Client: What is the target?

Consultant: A VCBS repeat-containing protein from Hymenobacter, possibly just one domain of it. The site is mostly loops, with an acidic stretch beside hydrophobic patches.

Client: The target sequence is: MLRTALFLLLLSAFSAAPCGAQTPPTTSVVLTTGQARALLPDAVKRELRITYPVFRVYKCPDKTGLRYYVLTESRDVVAEGNDTLNRRIQAVVLTAPGGKLTRSWEVNDFVDQAREEKSIWFWTKYCAFQDYDRDGEIDPILVYGTSAGDDEGRIKLILYYRGRKIALRHQAGVLDIQRSIQVEKAFYALPAAMQAAVRHKLALLEKDNLTILPHGWPEAMRRKATVINDSYYSTK

The starting nanobody is: QVQLQESGGGLVQPGGSLRLSCAASGSPVSKYHMGWYRQPPGKQREWVATILRDGSTYYADSVKGRFAISRDNAKNTVYLQMNDLKPEDTAVYYCNAYRKGVYSWGQGTQVTVSS

How does it sit?

Consultant: Numbering each chain sequentially, its CDR1 and CDR2 meet target Asp150, Asp151, Val174 and Leu175, while CDR3 and framework residues reach target Asn209 and Ile212. Every structure and outcome here is a computed prediction, not a measurement.

Client: What about H33Y/V102R? Binder His33 hydrogen-bonds to target Asp151 and rests against Val174; binder Val102 grazes target Asn209 and Leu210.

Consultant: By the model, this variant is much less likely to bind. It finds no reliable pose. Tyrosine may be too long for the histidine's place, though either mutation could be responsible.

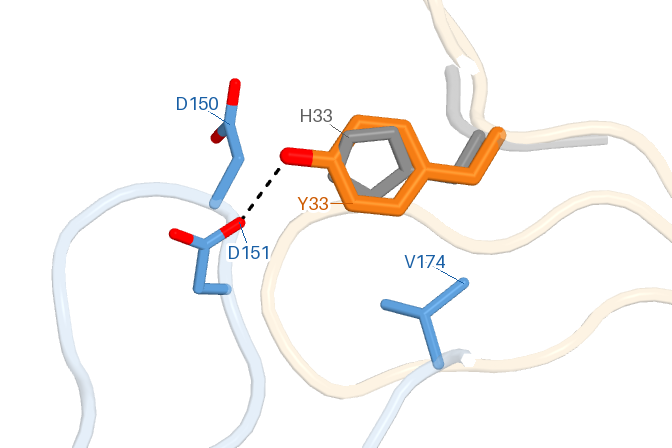
H33Y near target Asp150, Asp151 and Val174, with the old side chain gray, the new one orange and target residues blue. Each close-up shows one of several predicted models, with close polar atoms joined by dashes; the discussion ignores those that don't recur across predictions.

Client: And P28T/H33Y/K100E? Besides His33, that changes Pro28, which has no steady contact, and Lys100, which brushes target Gly149 and Asp150.

Consultant: Predicted binding is again far less likely, with no settled pose. The shared H33Y is a suspect, but Glu100 could also be repelled by the acidic loop.

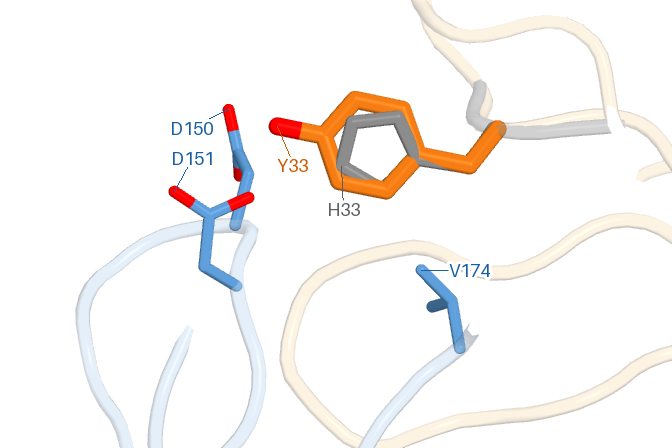
H33Y laid onto the earlier pose, beside target Asp150, Asp151 and Val174.

Client: Y58R/Y103F? Binder Tyr58 lies against target Leu175. Binder Tyr103 contacts target Asn209, Thr211 and Ile212, and hydrogen-bonds to the backbones of Gly173 and Asn209.

Consultant: The modelled chance of binding drops sharply, and the placement becomes uncertain. Phenylalanine lacks the hydrogen-bonding hydroxyl, and arginine brings charge to a leucine; either might matter.

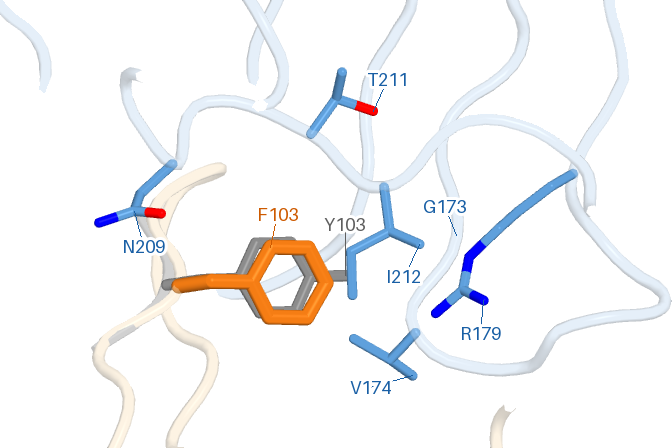
Y103F laid onto the earlier pose, near target Gly173, Asn209 and Ile212.

Client: N96L/R99T? Binder Asn96 just reaches target Ile212, and Arg99 just reaches target Asp150.

Consultant: The model finds binding much less likely and gives no dependable pose. Such light contacts don't explain that; these residues may support CDR3's shape.

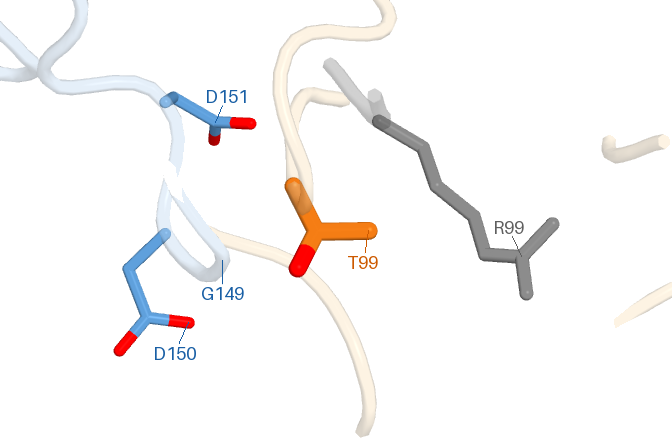
R99T beside target Gly149, Asp150 and Asp151.

Client: T50D/L52K/Y103S? Along with Tyr103, that replaces Thr50, against target Leu175, and Leu52, which skims target Val174.

Consultant: This one is far less likely to bind, by the model. No clear pose emerges, plausibly because charges land beside a hydrophobic patch while serine vacates the ring's space.

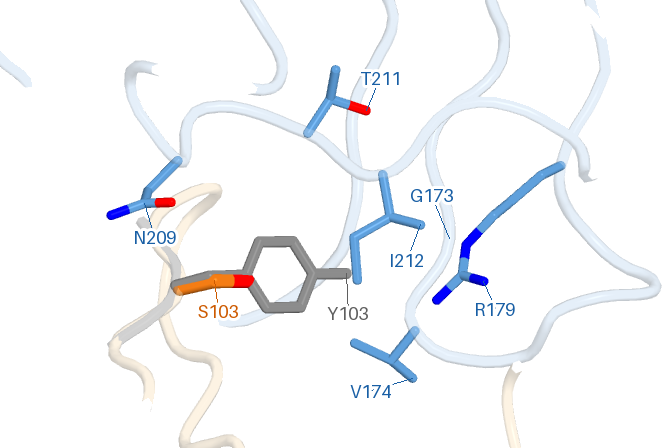
Y103S laid onto the earlier pose, near target Gly173, Thr211 and Ile212.

Client: V102H/Y103M, changing the neighbors that both meet target Asn209?

Consultant: Binding becomes much less likely in the prediction, with the pose unresolved. Methionine is hydrophobic but offers neither ring nor hydroxyl. The histidine's share is unknown.

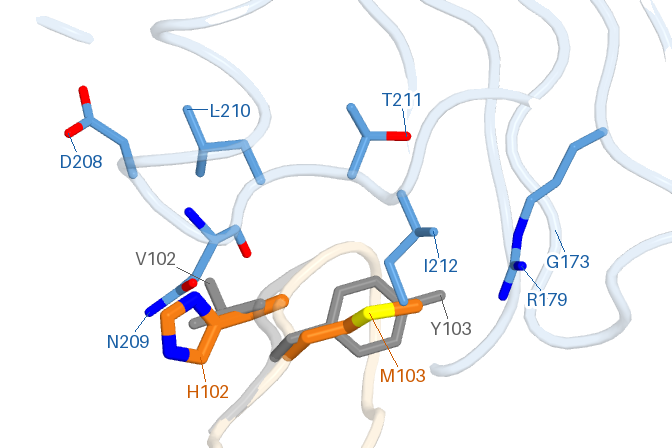
V102H/Y103M laid onto the earlier pose, near target Gly173, Asn209 and Leu210.

Client: Y58V/V102L, at the binder's contact with target Leu175 and its light touch on Leu210?

Consultant: The model rates it far less likely to bind and cannot place it reliably. Valine may be too short to cover Leu175, although Leu102 could contribute.

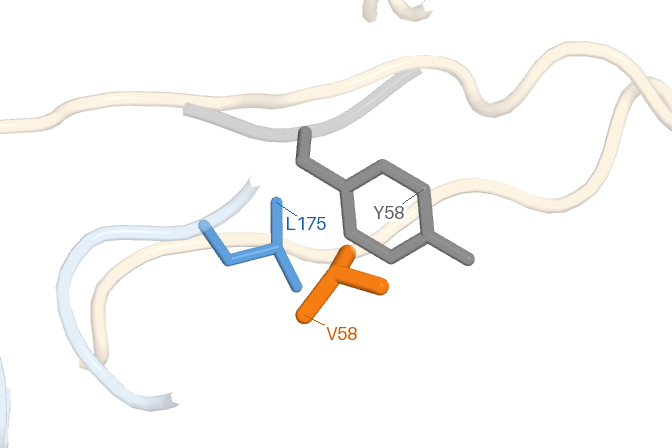
Y58V beside target Leu175.

Client: K31D/K100G/V102R? Lys31 in CDR1 has no steady contact, while Lys100 and Val102 only brush the target.

Consultant: This variant is more likely to bind, by the model, and becomes the working design. Arg102 hydrogen-bonds to the backbone of target Asp208. Asp31 and Gly100 make no steady contact, and binder Tyr98 loses its packing against target Asp151. Arginine's reach may help, as may glycine's flexibility, but neither is isolated. Since V102R is tolerated here, H33Y looks the likelier problem in their earlier pairing.

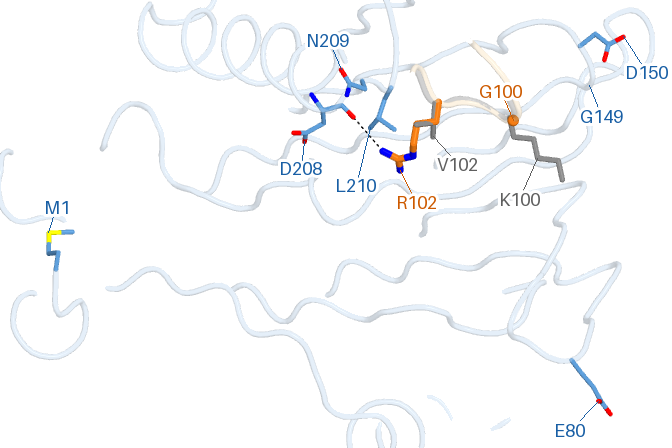
K100G/V102R near target Gly149, Asp150, Asp208 and Leu210.

Client: From there, L52E/Y103R? Binder Leu52 skims target Val174 and Leu175, and Tyr103 now also packs against and hydrogen-bonds to target Glu152.

Consultant: Against the working design, predicted binding is much less likely, with no trustworthy pose. Arginine could in principle pair with Glu152, but may fit poorly near target Arg179. Glu52 also puts charge by hydrophobic residues.

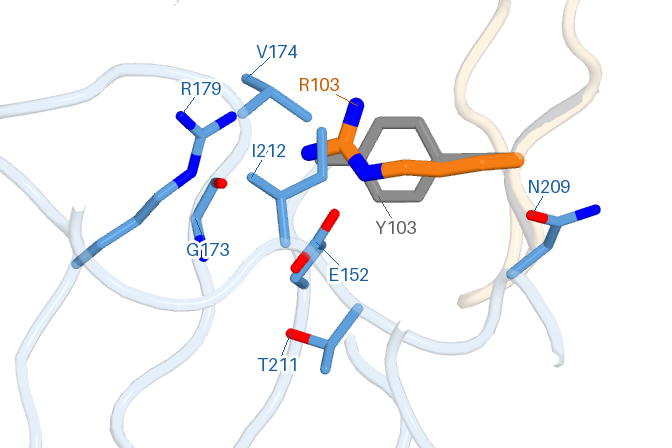
Y103R laid onto the earlier pose, near target Glu152, Arg179 and Ile212.

Client: H33R/L52I/Y98D? Besides Leu52, that changes His33, now bonded to target Asp150's backbone, and Tyr98, against target Glu152. Both also contact Val174.

Consultant: The computed likelihood of binding falls steeply, and no firm pose remains. Both rings against Val174 are gone, and Asp98 may be repelled by Glu152.

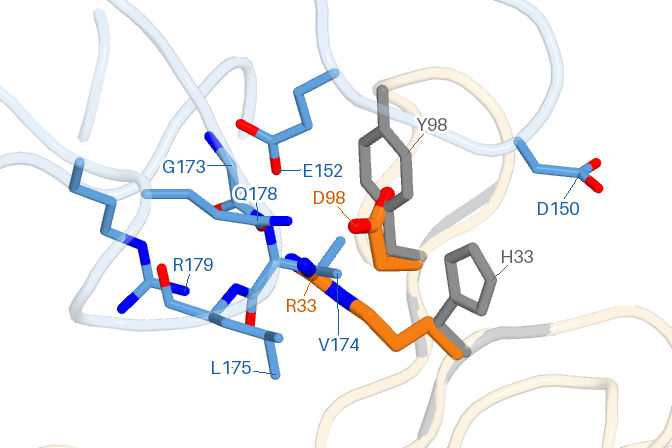
H33R/Y98D laid onto the earlier pose, near target Asp150, Glu152 and Val174.

Client: L52M/R102K, altering the light contact with target Val174 and Leu175 and the bond to Asp208's backbone?

Consultant: It is much less likely to bind, the model says. Met52 keeps the same light contacts, but Lys102 loses the hydrogen bond and only grazes target Asn209. That suggests arginine's reach and bonding geometry matter beyond its charge, though methionine isn't cleared.

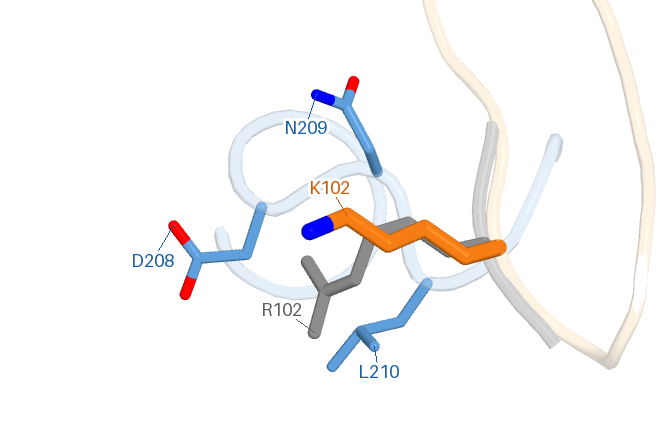
R102K near target Asp208, Asn209 and Leu210.

Client: L52W/Y103H? Leu52 sits at the edge of target Val174, and Tyr103 spans target Glu152, Gly173 and Ile212.

Consultant: The prediction makes binding far less likely and leaves the pose uncertain. Histidine may fall short of tyrosine's partners, or tryptophan may crowd CDR2.

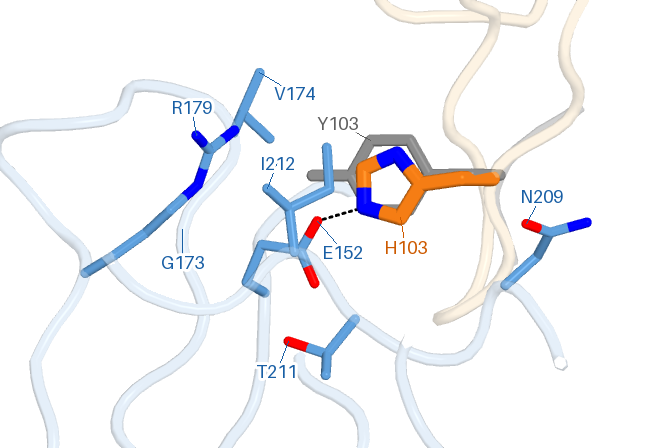
Y103H near target Glu152, Gly173 and Ile212.

Client: G101D/Y103W? That pairs the same tyrosine with Gly101, which lightly touches target Asn209 and Leu210.

Consultant: Binding is much less likely, by the model. The pose shifts, and Asp101 just reaches target Ala148. Trp103 packs against target Gly173, Val174, Thr211 and Ile212 and keeps the backbone bond with Asn209, but the hydrogen bonds to Glu152 and Gly173 disappear. A large ring alone seems insufficient, although Asp101 may also be unwelcome near the acidic loop.

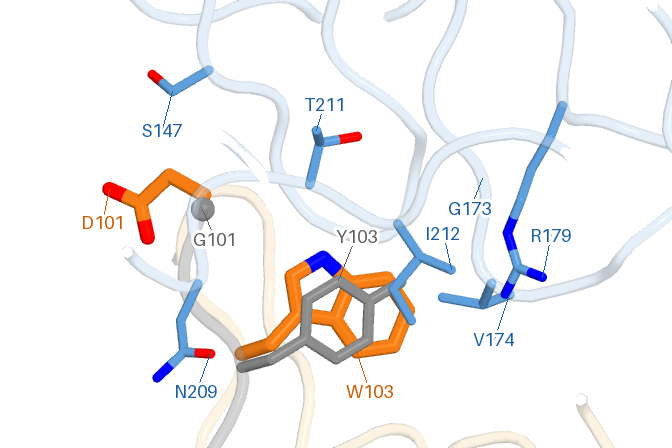
G101D/Y103W near target Ser147, Gly173, Val174 and Ile212.

Client: R102Q/Y103F, at the residues bonded to target Asp208, Glu152 and Gly173?

Consultant: Modelled binding becomes far less likely, without a convincing pose. Losing the guanidinium and the hydroxyl together probably weakens CDR3's polar anchoring.

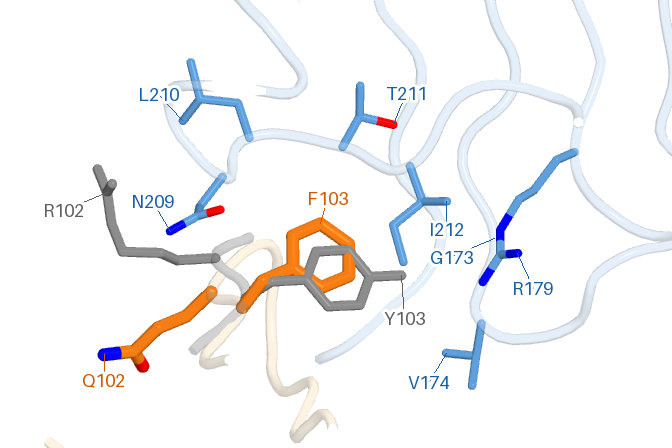
R102Q/Y103F near target Gly173, Asn209 and Leu210.

Client: L52N/Y98F/Y103N? Leu52 and Tyr98 both meet target Val174, and both tyrosines meet target Glu152.

Consultant: The model considers it much less likely to bind and settles on no pose. Asparagine probably cannot reproduce Tyr103's packing, so this says little about Y98F alone.

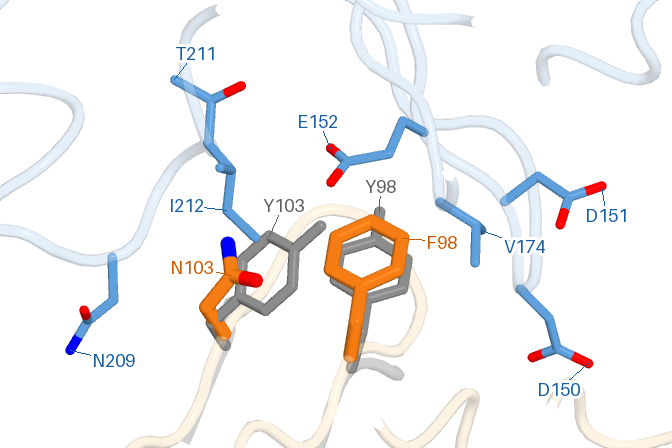
Y98F/Y103N near target Glu152, Val174 and Ile212.

Client: R53K/G101I? Arg53 in CDR2 lies against target Asp150 and forms a salt bridge with it; Gly101 brushes target Asn209 and Leu210.

Consultant: Binding is more likely, by the model, so both mutations join the working design. Lys53 keeps the salt bridge, and Ile101 packs against target Trp121. Elsewhere, binder Tyr98 regains target Asp151, Gly100 forms a backbone hydrogen bond with target Asp150, and Arg102 rests against target Leu210. The new hydrophobic contact may seat CDR3 better, though lysine's contribution can't be separated.

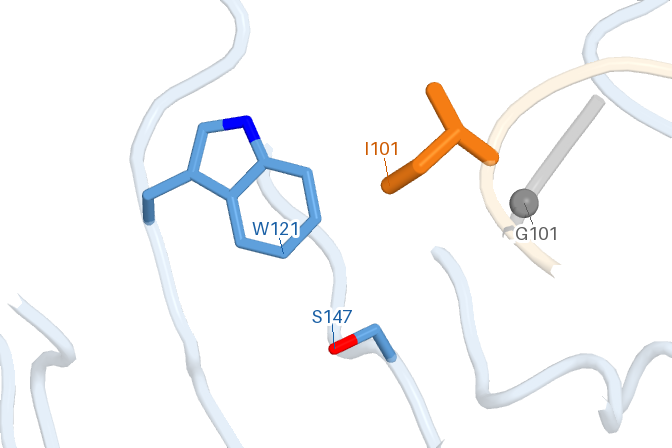
G101I beside target Trp121 and Ser147.

Client: N96H/Y103D? Binder Asn96 still grazes target Ile212, and Tyr103 retains its packing and hydrogen bonds.

Consultant: Its predicted chance of binding is far lower, with no reliable pose. Aspartate removes the ring and brings negative charge toward target Glu152, while His96 might disturb the loop.

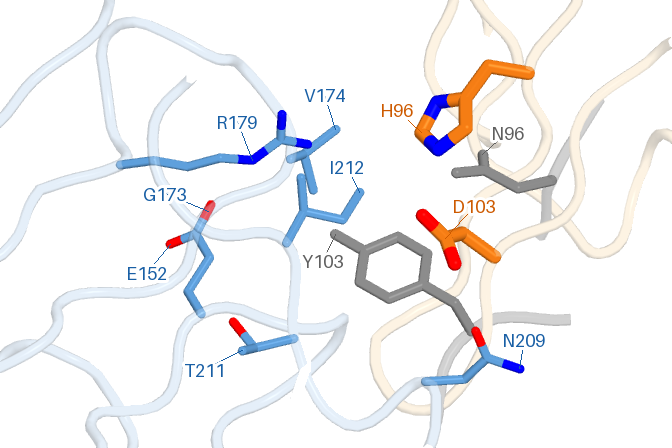
N96H/Y103D near target Glu152, Gly173 and Ile212.

Client: Which design is best overall?

Consultant: The one carrying K31D/R53K/K100G/G101I/V102R. By the model, it is much more likely to bind than the start, and its interface is confidently predicted.

Its sequence is: QVQLQESGGGLVQPGGSLRLSCAASGSPVSDYHMGWYRQPPGKQREWVATILKDGSTYYADSVKGRFAISRDNAKNTVYLQMNDLKPEDTAVYYCNAYRGIRYSWGQGTQVTVSS

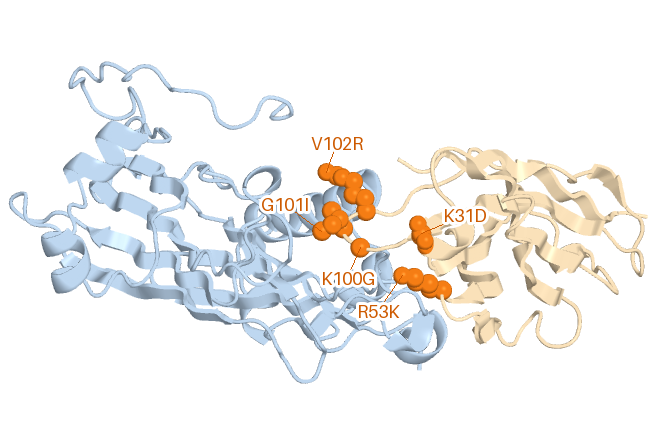
The final complex, with the target pale blue, the binder pale orange and side chains that differ from the start as orange spheres.

Client: So what does this target want from a binder?

Consultant: The predictions favor a CDR3 that combines packing with hydrogen bonds to the target's backbone. Binder Tyr103 appears central, offering a ring against target Thr211 and Ile212 and polar bonds to Glu152 and Gly173. Every variant replacing it fares much worse, though each carries another mutation too. Beside it, they favor arginine at 102 for target Asp208's backbone, a hydrophobic side chain at 101 for target Trp121, and glycine at 100 against the acidic loop.

Binder His33 and Tyr98 cover target Val174 and Asp151, Thr50 and Tyr58 cover Leu175, and a positive residue at 53 pairs with Asp150. The framework adds Tyr37 against target Arg179 and Ile212, Trp105 against Asn209 and Ile212, Trp47 against Asp176, and Gln44 bonded to Gly216's backbone, none of them varied here.

The predictions argue against trading away the interface rings, putting charges beside target Val174 and Leu175, or placing acidic side chains toward target Asp150 through Glu152. They also suggest caution at binder Leu52, Asn96 and Arg99, where a light contact need not mean a position is free to change.